# Fitting a helical minibinder to a putative pre-16S rRNA nuclease

The starting design was a 65-residue minibinder that laid two helices against a putative pre-16S rRNA nuclease from a Fusobacteriota bacterium, or possibly one domain of that protein. Every structure and outcome described here was computed, not measured.

Target sequence: MSRVLGLDIGDVRIGVSMSDKLGIIASPLEVINRKKINSKDRIADIVKENDVEKIIYGLPISLDGSEKIQAKKVKKYIKELKKIINIEYEAVDERYSTVSADNMLNTFTKKDAMEKRKIVDKVAATIILQTYLDMNNKRRLQ

Starting binder: MSLLEIIYRATQRRYARMFARAKRKYDALGGDADPAVVDDLDSQMATAVVLAVTNERRYKEAINQ

Modelled complex:
């Protein structure tokens, strides 16, 4: 039995998604407000309560200046998280998660940018995790 | 057009309709709507987006092989 956790790590908020026990379908779990609670402790509780065996997280692979800075922040956060949660970690290219969600919303609706941003923030961690699950399942079947 | 493309386009239209249906219900809500109803409609809209993004990625991978 193996649940995988997906993280979209931002400065203020962390999006959290979780797989089913078969590692096939990703679903949103919660959004952690880093200013209100200790996010690393909350993630540790989630991992323990759900028997999570792997954390995947979004990381920009191809960088400009601002993306390079964000990647360093994410790597630092993950380094600290590894000190308290001793399970497998894997980075996934997150460029597709946010851009893909935003582009898809633009095809679905012409709502203002703030409402679209709220939906994008809600789904990004789930898209990251689902992308990983799809790739991982292809590797197992090959 | 190929069968794969026909299925892809039909599937994307289904997810767009799923989103649109939830959005119409969301937009019809009053300011005092039950928070559980608001959350359910938000979740339906989010689910439609995840499904459509995933389907687009899978389609693009299929046609590049």
């Amino acid at each position: 039995m193996s649940r995988v956790l997906g993280l979209d790590i931002g400065d203020v908020r962390i999006g959290v998604s979780m797989s089913d026990k078969l590692g096939i379908i990703a679903s949103p779990l919660e959004v952690i407000n880093r200013k209100k609670i200790n996010s690393k402790d909350r993630i540790a509780d989630i991992v323990k309560e759900n028997d999570v065996e792997k954390i995947i997280y979004g990381l920009p692979i191809s960088l400009d200046g601002s993306e390079k800075i964000q990647a360093k922040k994410v790597k630092k956060y993950i380094k600290e998280l590894k000190k308290i949660i001793n399970i497998e970690y894997e980075a996934v290219d997150e460029r597709y998660s946010t851009v893909s969600a935003d582009n898809m919303l633009n095809t679905f609706t012409k709502k203002d940018a703030m409402e679209k941003r709220k939906i994008v923030d809600k789904v990004a961690a789930t898209i990251i995790l689902q992308t990983y699950l799809d790739m991982n399942n292809k590797r197992r079947l090959q | 057009m190929s069968l794969l493309e026909i299925i892809y386009r039909a599937t994307q239209r289904r997810y767009a309709r799923m989103f649109a249906r939830a959005k119409r219900k969301y937009d019809a809500l009053g300011g005092d709507a039950d928070p559980a109803v608001v959350d359910d409609l938000d979740s339906q809209m989010a689910t439609a987006v995840v499904l459509a993004v995933t389907n687009e990625r899978r389609y693009k991978e299929a046609i590049n092989q």

The binder's second helix made most of the contacts. Its Val49, Val50, Ala52 and Val53 covered a largely nonpolar surface that included the target's Met104, Phe108, Val123 and Ile127. Further along, its Arg57 and Arg58 formed salt bridges with target Asp134, and its Glu61 with target Lys138. From the first helix, Ala16 and Phe19 leaned on the target's Phe108, while Lys23 sat near a like charge, the target's Lys111.

Each trial mutated the working design, meaning the best one so far, and was compared with it.

## The second helix and the target's helical face

The first trial, Y26F+V50F, came out ahead in the prediction. On the binder's second helix, Val50 had touched target Val123 and Thr126, whereas the larger Phe50 spread over Thr126, Ile127 and Gln130. On the first helix, Tyr26 had only grazed target Lys111, and Phe26 settled against target Glu115. The binder's Asp39 and Ser43 also gained hydrogen bonds to target Lys122. Broader coverage by the ring at 50 may have helped, though neither mutation was tested alone. Both entered the working design.

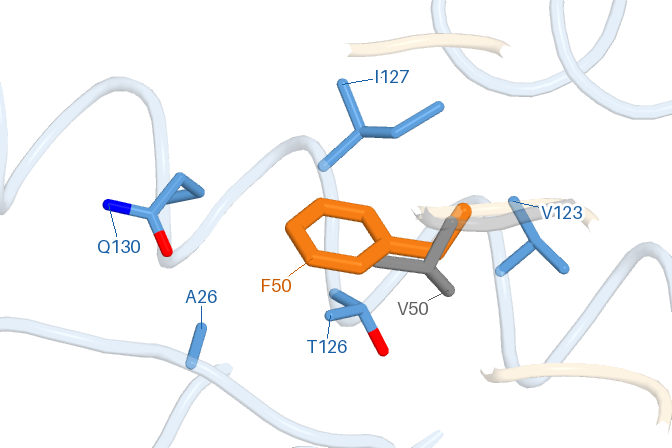
V50F beside target Val123, Thr126, Ile127 and Gln130, with the old side chain in gray, the new one in orange and target residues in blue. The close-ups each come from a single predicted structure, whose polar contacts are dashed; the description keeps to bonds found in a majority of the models.

F50E+R57S scored far below the working design, and the variant could not be placed on the target with confidence. It gave up the ring at 50 along with Arg57, which by then formed a salt bridge with target Glu94 and a hydrogen bond with target Ser100. A carboxylate would probably be costly to bury beside target Ile127, and serine could not replace arginine's reach or charge.

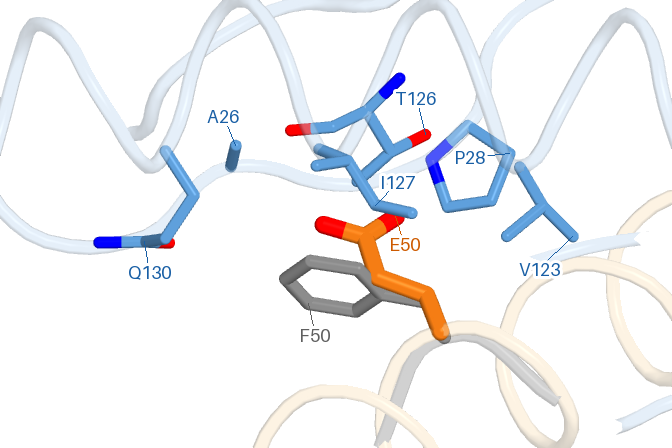
F50E laid onto the earlier design's pose, near target Val123, Thr126, Ile127 and Gln130.

On its own, R57Y was predicted to weaken binding. Tyrosine kept the hydrogen bond to target Ser100 but, being uncharged, lost the salt bridge to target Glu94. This suggested that the positive charge mattered here, and Arg57 stayed.

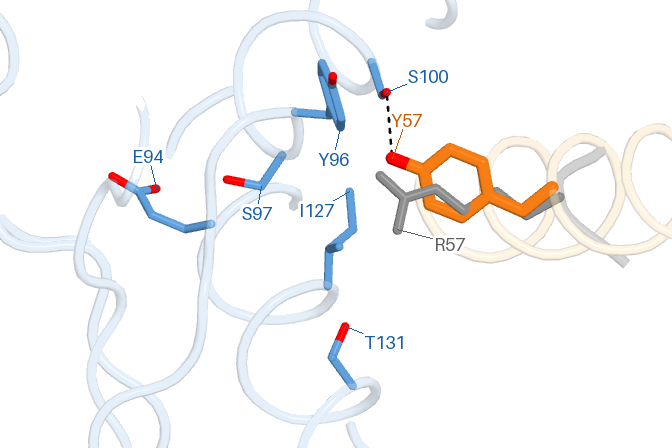
R57Y among target Glu94, Tyr96, Ser97 and Ser100.

V49L, in the middle of the second helix, had a large negative predicted effect. Leucine met the same target residues as valine: Met104, Leu105, Phe108 and Val123. Further away, however, the binder's Asp39 and Ser43 lost their bonds to target Lys122, which paired with binder Asp42 instead. One reading is that valine already filled the space and the longer side chain nudged the helix out of position.

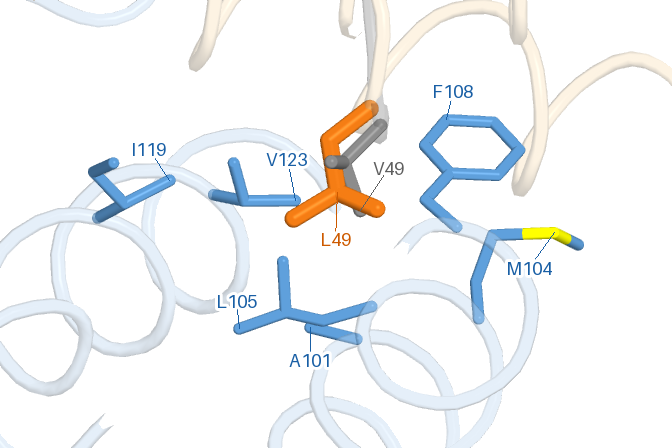
V49L surrounded by target Met104, Leu105, Phe108 and Val123.

## Around the target's Lys122 and Phe108

D39E left the prediction about level. Near the start of the second helix, Asp39 had held target Lys122 through a salt bridge and a backbone hydrogen bond, while Glu39 merely brushed that lysine and target Leu29 and Glu30. The binder's Asp42 took up a salt bridge with the lysine, perhaps making up the loss. Asp39 was retained.

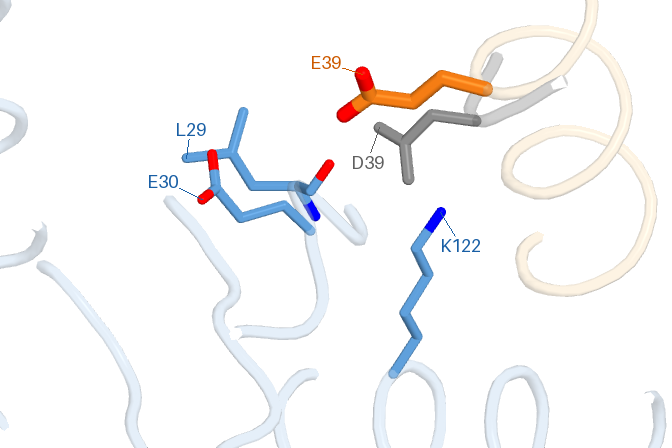
D39E next to target Leu29, Glu30 and Lys122.

A16L+F19W, both on the first helix, came out behind in the prediction. Leu16 touched target Phe108 as alanine had. Trp19 kept phenylalanine's contacts with target Phe108 and Thr109 but no longer reached Leu105. The binder's Met45 also left target Ile119, and its Asp39 and Ser43 lost their hydrogen bonds to target Lys122. The added bulk may have shifted the binder without covering anything new at these positions.

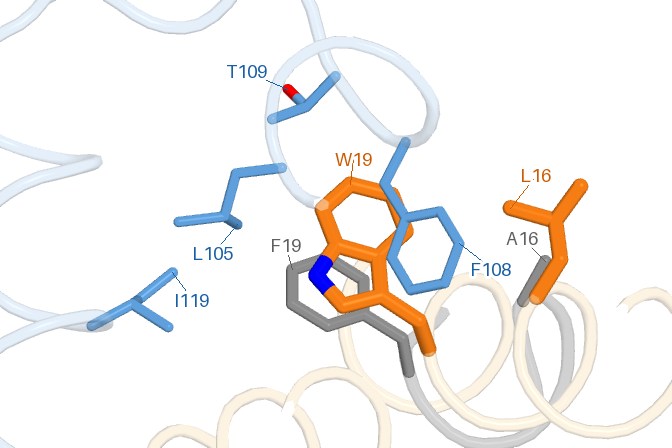
A16L+F19W facing target Leu105, Phe108, Thr109 and Ile119.

F50V+V53F, which moved the aromatic ring one turn along the second helix, scored below the working design. Val50 went back to target Val123 and Thr126, leaving Ile127 and Gln130. Phe53 found only the target residues that valine had already covered: Ser100, Met104 and Ile127. The binder's Arg57 swung from target Glu94 and Ser100 to Thr131 and Asp134. The ring apparently had less to offer at 53 than at 50.

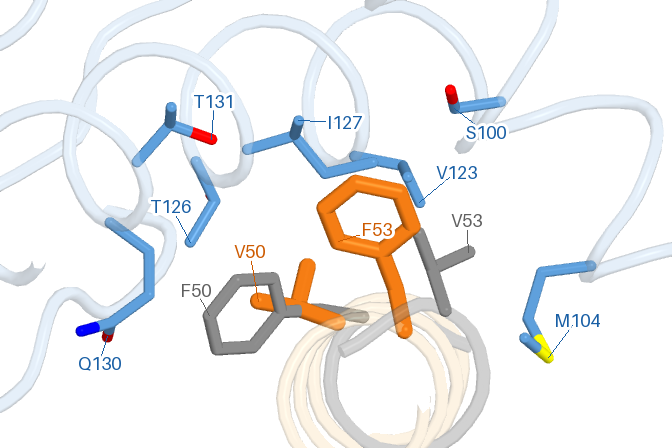
F50V+V53F against target Ser100, Met104, Val123, Thr126, Ile127 and Gln130.

A46W+A52I was predicted to weaken binding greatly, and no reliable arrangement of the complex emerged. Both alanines had faced the target from the second helix, Ala46 against Pro28 and Lys122, and Ala52 against Met104 and Phe108. A methyl group lets a helix approach closely, so crowding was a likely explanation, although either mutation could have caused it.

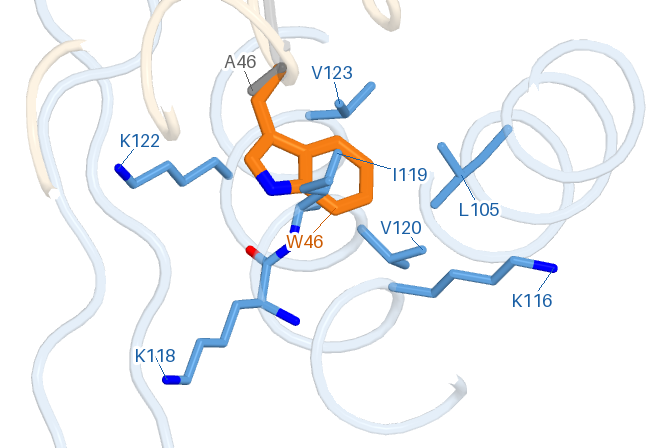
A46W laid onto the earlier design's pose, among target Lys118, Ile119, Lys122 and Val123.

## The target's strand edge and neighboring helices

The predicted effect of T11K+S43N was positive. Binder position 11, on the first helix, made no lasting target contact as either threonine or lysine. Ser43 had hydrogen-bonded to target Lys122. Asn43 kept that bond, rested against target Pro28 and added a hydrogen bond to the backbone of target Leu29, while the binder's Asp39 let go of the lysine. An amide can both donate and accept hydrogen bonds, which made Asn43 the likelier contributor, though it was not isolated. Both mutations were carried forward.

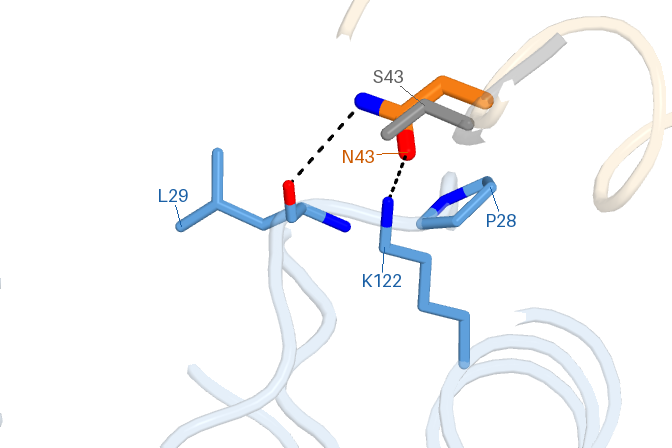
S43N between target Pro28, Leu29 and Lys122.

Y15F made no appreciable difference to the prediction. With or without its hydroxyl, this first-helix ring only skimmed target Phe108, so there was probably little to gain or lose. The working design kept Tyr15.

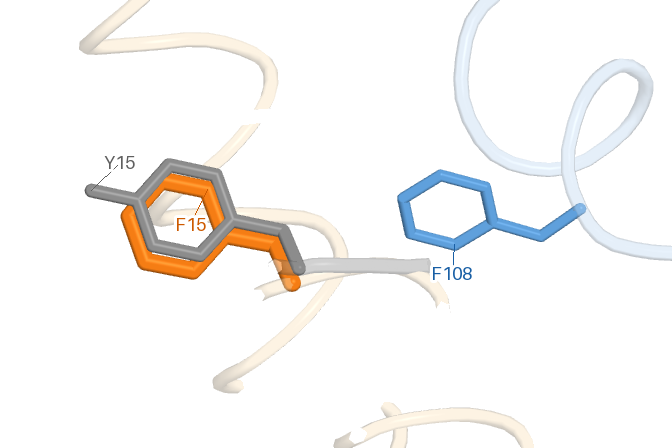
Y15F near target Phe108.

F19Y+F50Q came out far behind in the prediction. Tyr19 still lay against target Leu105 and Phe108 but lost Thr109. Gln50 retained only target Thr126, giving up Ile127 and Gln130. The binder also loosened from the target's strand, with Asn43 losing the Leu29 backbone and Ala46 losing Pro28. Both mutations put polar groups where phenylalanines had covered the target, a plausible cost at either site.

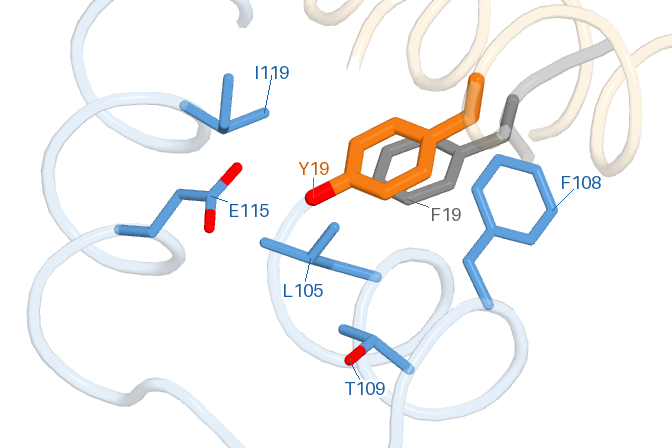
F19Y beside target Leu105, Phe108, Thr109 and Ile119.

D42L was predicted to strengthen binding. Asp42, early in the second helix, had formed a salt bridge with target Lys122. Leucine instead nestled among target Glu115, Lys118, Ile119 and Lys122, and the binder's Asp39 resumed its salt bridge with Lys122. Lysine and glutamate carry nonpolar carbons beneath their charged tips, so these residues and the isoleucine probably formed a pocket better suited to leucine than their charges suggested. Leu42 joined the working design.

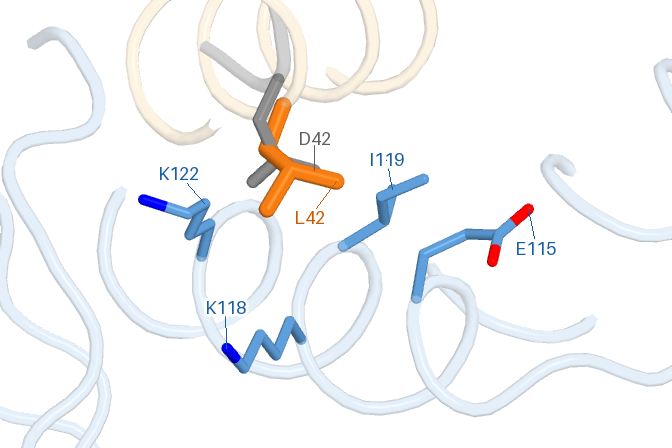
D42L among target Glu115, Lys118, Ile119 and Lys122.

L42S+F50L scored far below this new working design. Ser42 traded leucine's broad contact for a hydrogen bond to target Lys122. Leu50 still touched target Thr126 and Ile127 but fell short of Gln130. The salt bridges from binder Lys23 to target Glu115 and from binder Asp39 to target Lys122 also disappeared. Reduced nonpolar coverage was a reasonable explanation, but the loss could not be divided between the two sites.

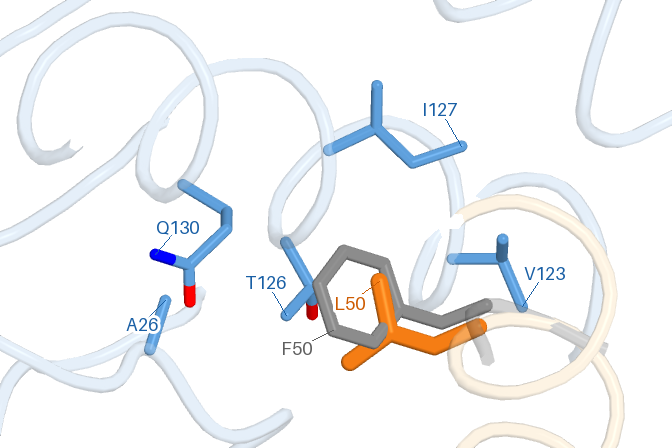
F50L facing target Val123, Thr126, Ile127 and Gln130.

## The charged rim and the surface around target Pro28

K23E+F26R scored about the same as the working design. On the first helix, Lys23 had formed a salt bridge with target Glu115, and Phe26 had leaned on the same residue. In the variant, Arg26 supplied that salt bridge, while Glu23 hydrogen-bonded to target Thr109 and touched Lys111. The binder's Asp27 also paired with target Lys111 and no longer sat beside the like charge of Glu115. This rim seemed to accept either arrangement, and the mutations were not adopted.

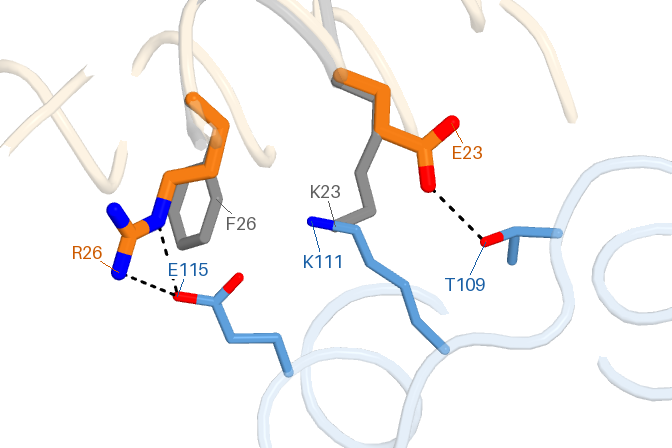
K23E+F26R alongside target Thr109, Lys111 and Glu115.

For D39E+N43K, the predicted effect was strongly negative, with no dependable binding position found. Asp39 and Asn43 had both engaged target Lys122, and Asn43 had also tied the binder to the target's strand. Since D39E alone had been neutral in an earlier design, suspicion fell on Lys43, which would bring a positive charge close to the target's lysine and could not mimic the amide.

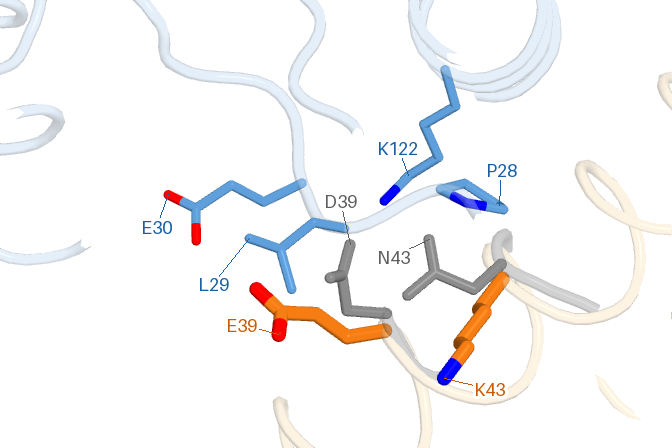
D39E+N43K laid onto the earlier design's pose, near target Pro28, Leu29, Glu30 and Lys122.

Q12N+F50N came out far behind in the prediction, which gave no trustworthy placement for the binder. Gln12, on the first helix, had made only glancing contact with target Met104, whereas Phe50 had covered target Thr126, Ile127 and Gln130. Replacing that ring with a short, polar amide was the more probable cause.

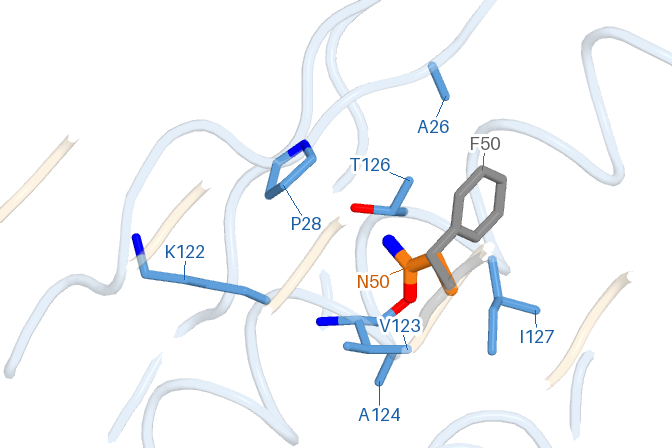
F50N laid onto the earlier design's pose, by target Val123, Thr126 and Ile127.

F26L+N43D was predicted to weaken binding. Leu26 lost phenylalanine's contact with target Glu115 and found no stable replacement. Asp43 formed a salt bridge with target Lys122 but gave up target Pro28 and the Leu29 backbone. The binder's Leu42 also slipped off target Ile119. Aspartate lacks asparagine's side-chain hydrogen-bond donor, and the new charge pair apparently did not offset the combined losses.

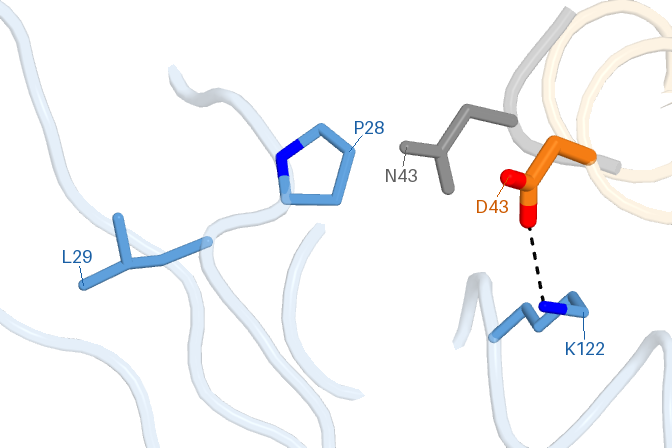
N43D next to target Pro28, Leu29 and Lys122.

Q12H+A46R scored far below the working design and yielded no convincing model of the complex. Gln12 had been marginal to the interface, but Ala46 had been tucked against target Pro28 and Lys122. Arginine there would add bulk and a positive charge beside the lysine. As with tryptophan, lack of room at 46 was a plausible but unproven cause.

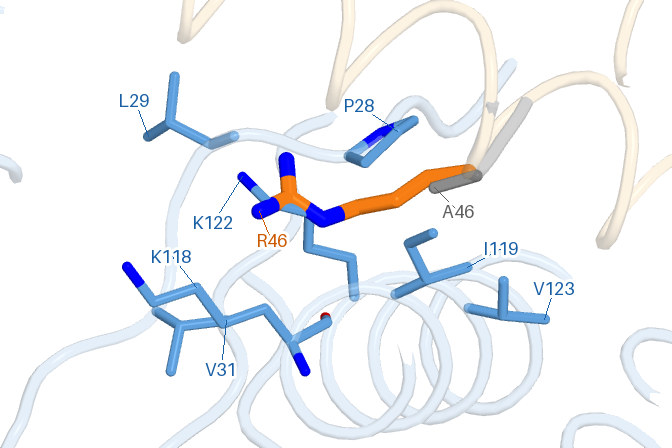
A46R laid onto the earlier design's pose, among target Pro28, Leu29, Lys122 and Val123.

## The complete interface

The best design overall carried T11K+Y26F+D42L+S43N+V50F. It came out far ahead of the starting design in the prediction, and its interface was modelled with confidence.

Final binder: MSLLEIIYRAKQRRYARMFARAKRKFDALGGDADPAVVDDLLNQMATAVFLAVTNERRYKEAINQ

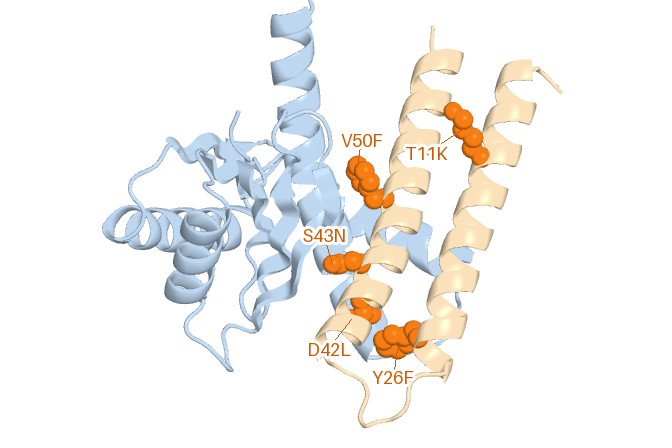
The whole final complex, with the target in pale blue, the binder in pale orange and the side chains that differ from the start as orange spheres.

## What this target wants from a binder

The predictions favored a second helix with large nonpolar side chains in selected places and compact ones between them. Leu42 suited the pocket of target Glu115, Lys118, Ile119 and Lys122, and Phe50 spanned target Thr126, Ile127 and Gln130. Every variant that replaced Phe50 fell behind, though each carried another mutation too. In the center, the predictions favored the binder's Ala46, Val49, Ala52 and Val53, with its Ala16 and Phe19 closing over target Phe108 from the first helix.

Polar residues anchored either side of this core. The favored choices were a neutral amide at binder position 43, linking the target's Leu29 backbone and Lys122, and arginine at 57, reaching target Glu94 and Ser100. Binder positions 15, 23, 26 and 39 tolerated some substitution.

The predictions argued against enlarging the compact core residues, most directly Val49, and against removing the charge at 57. With less certainty, because the mutations came in pairs, they also disfavored small or polar residues at 50, a charge at 43, and larger or more polar rings at 19.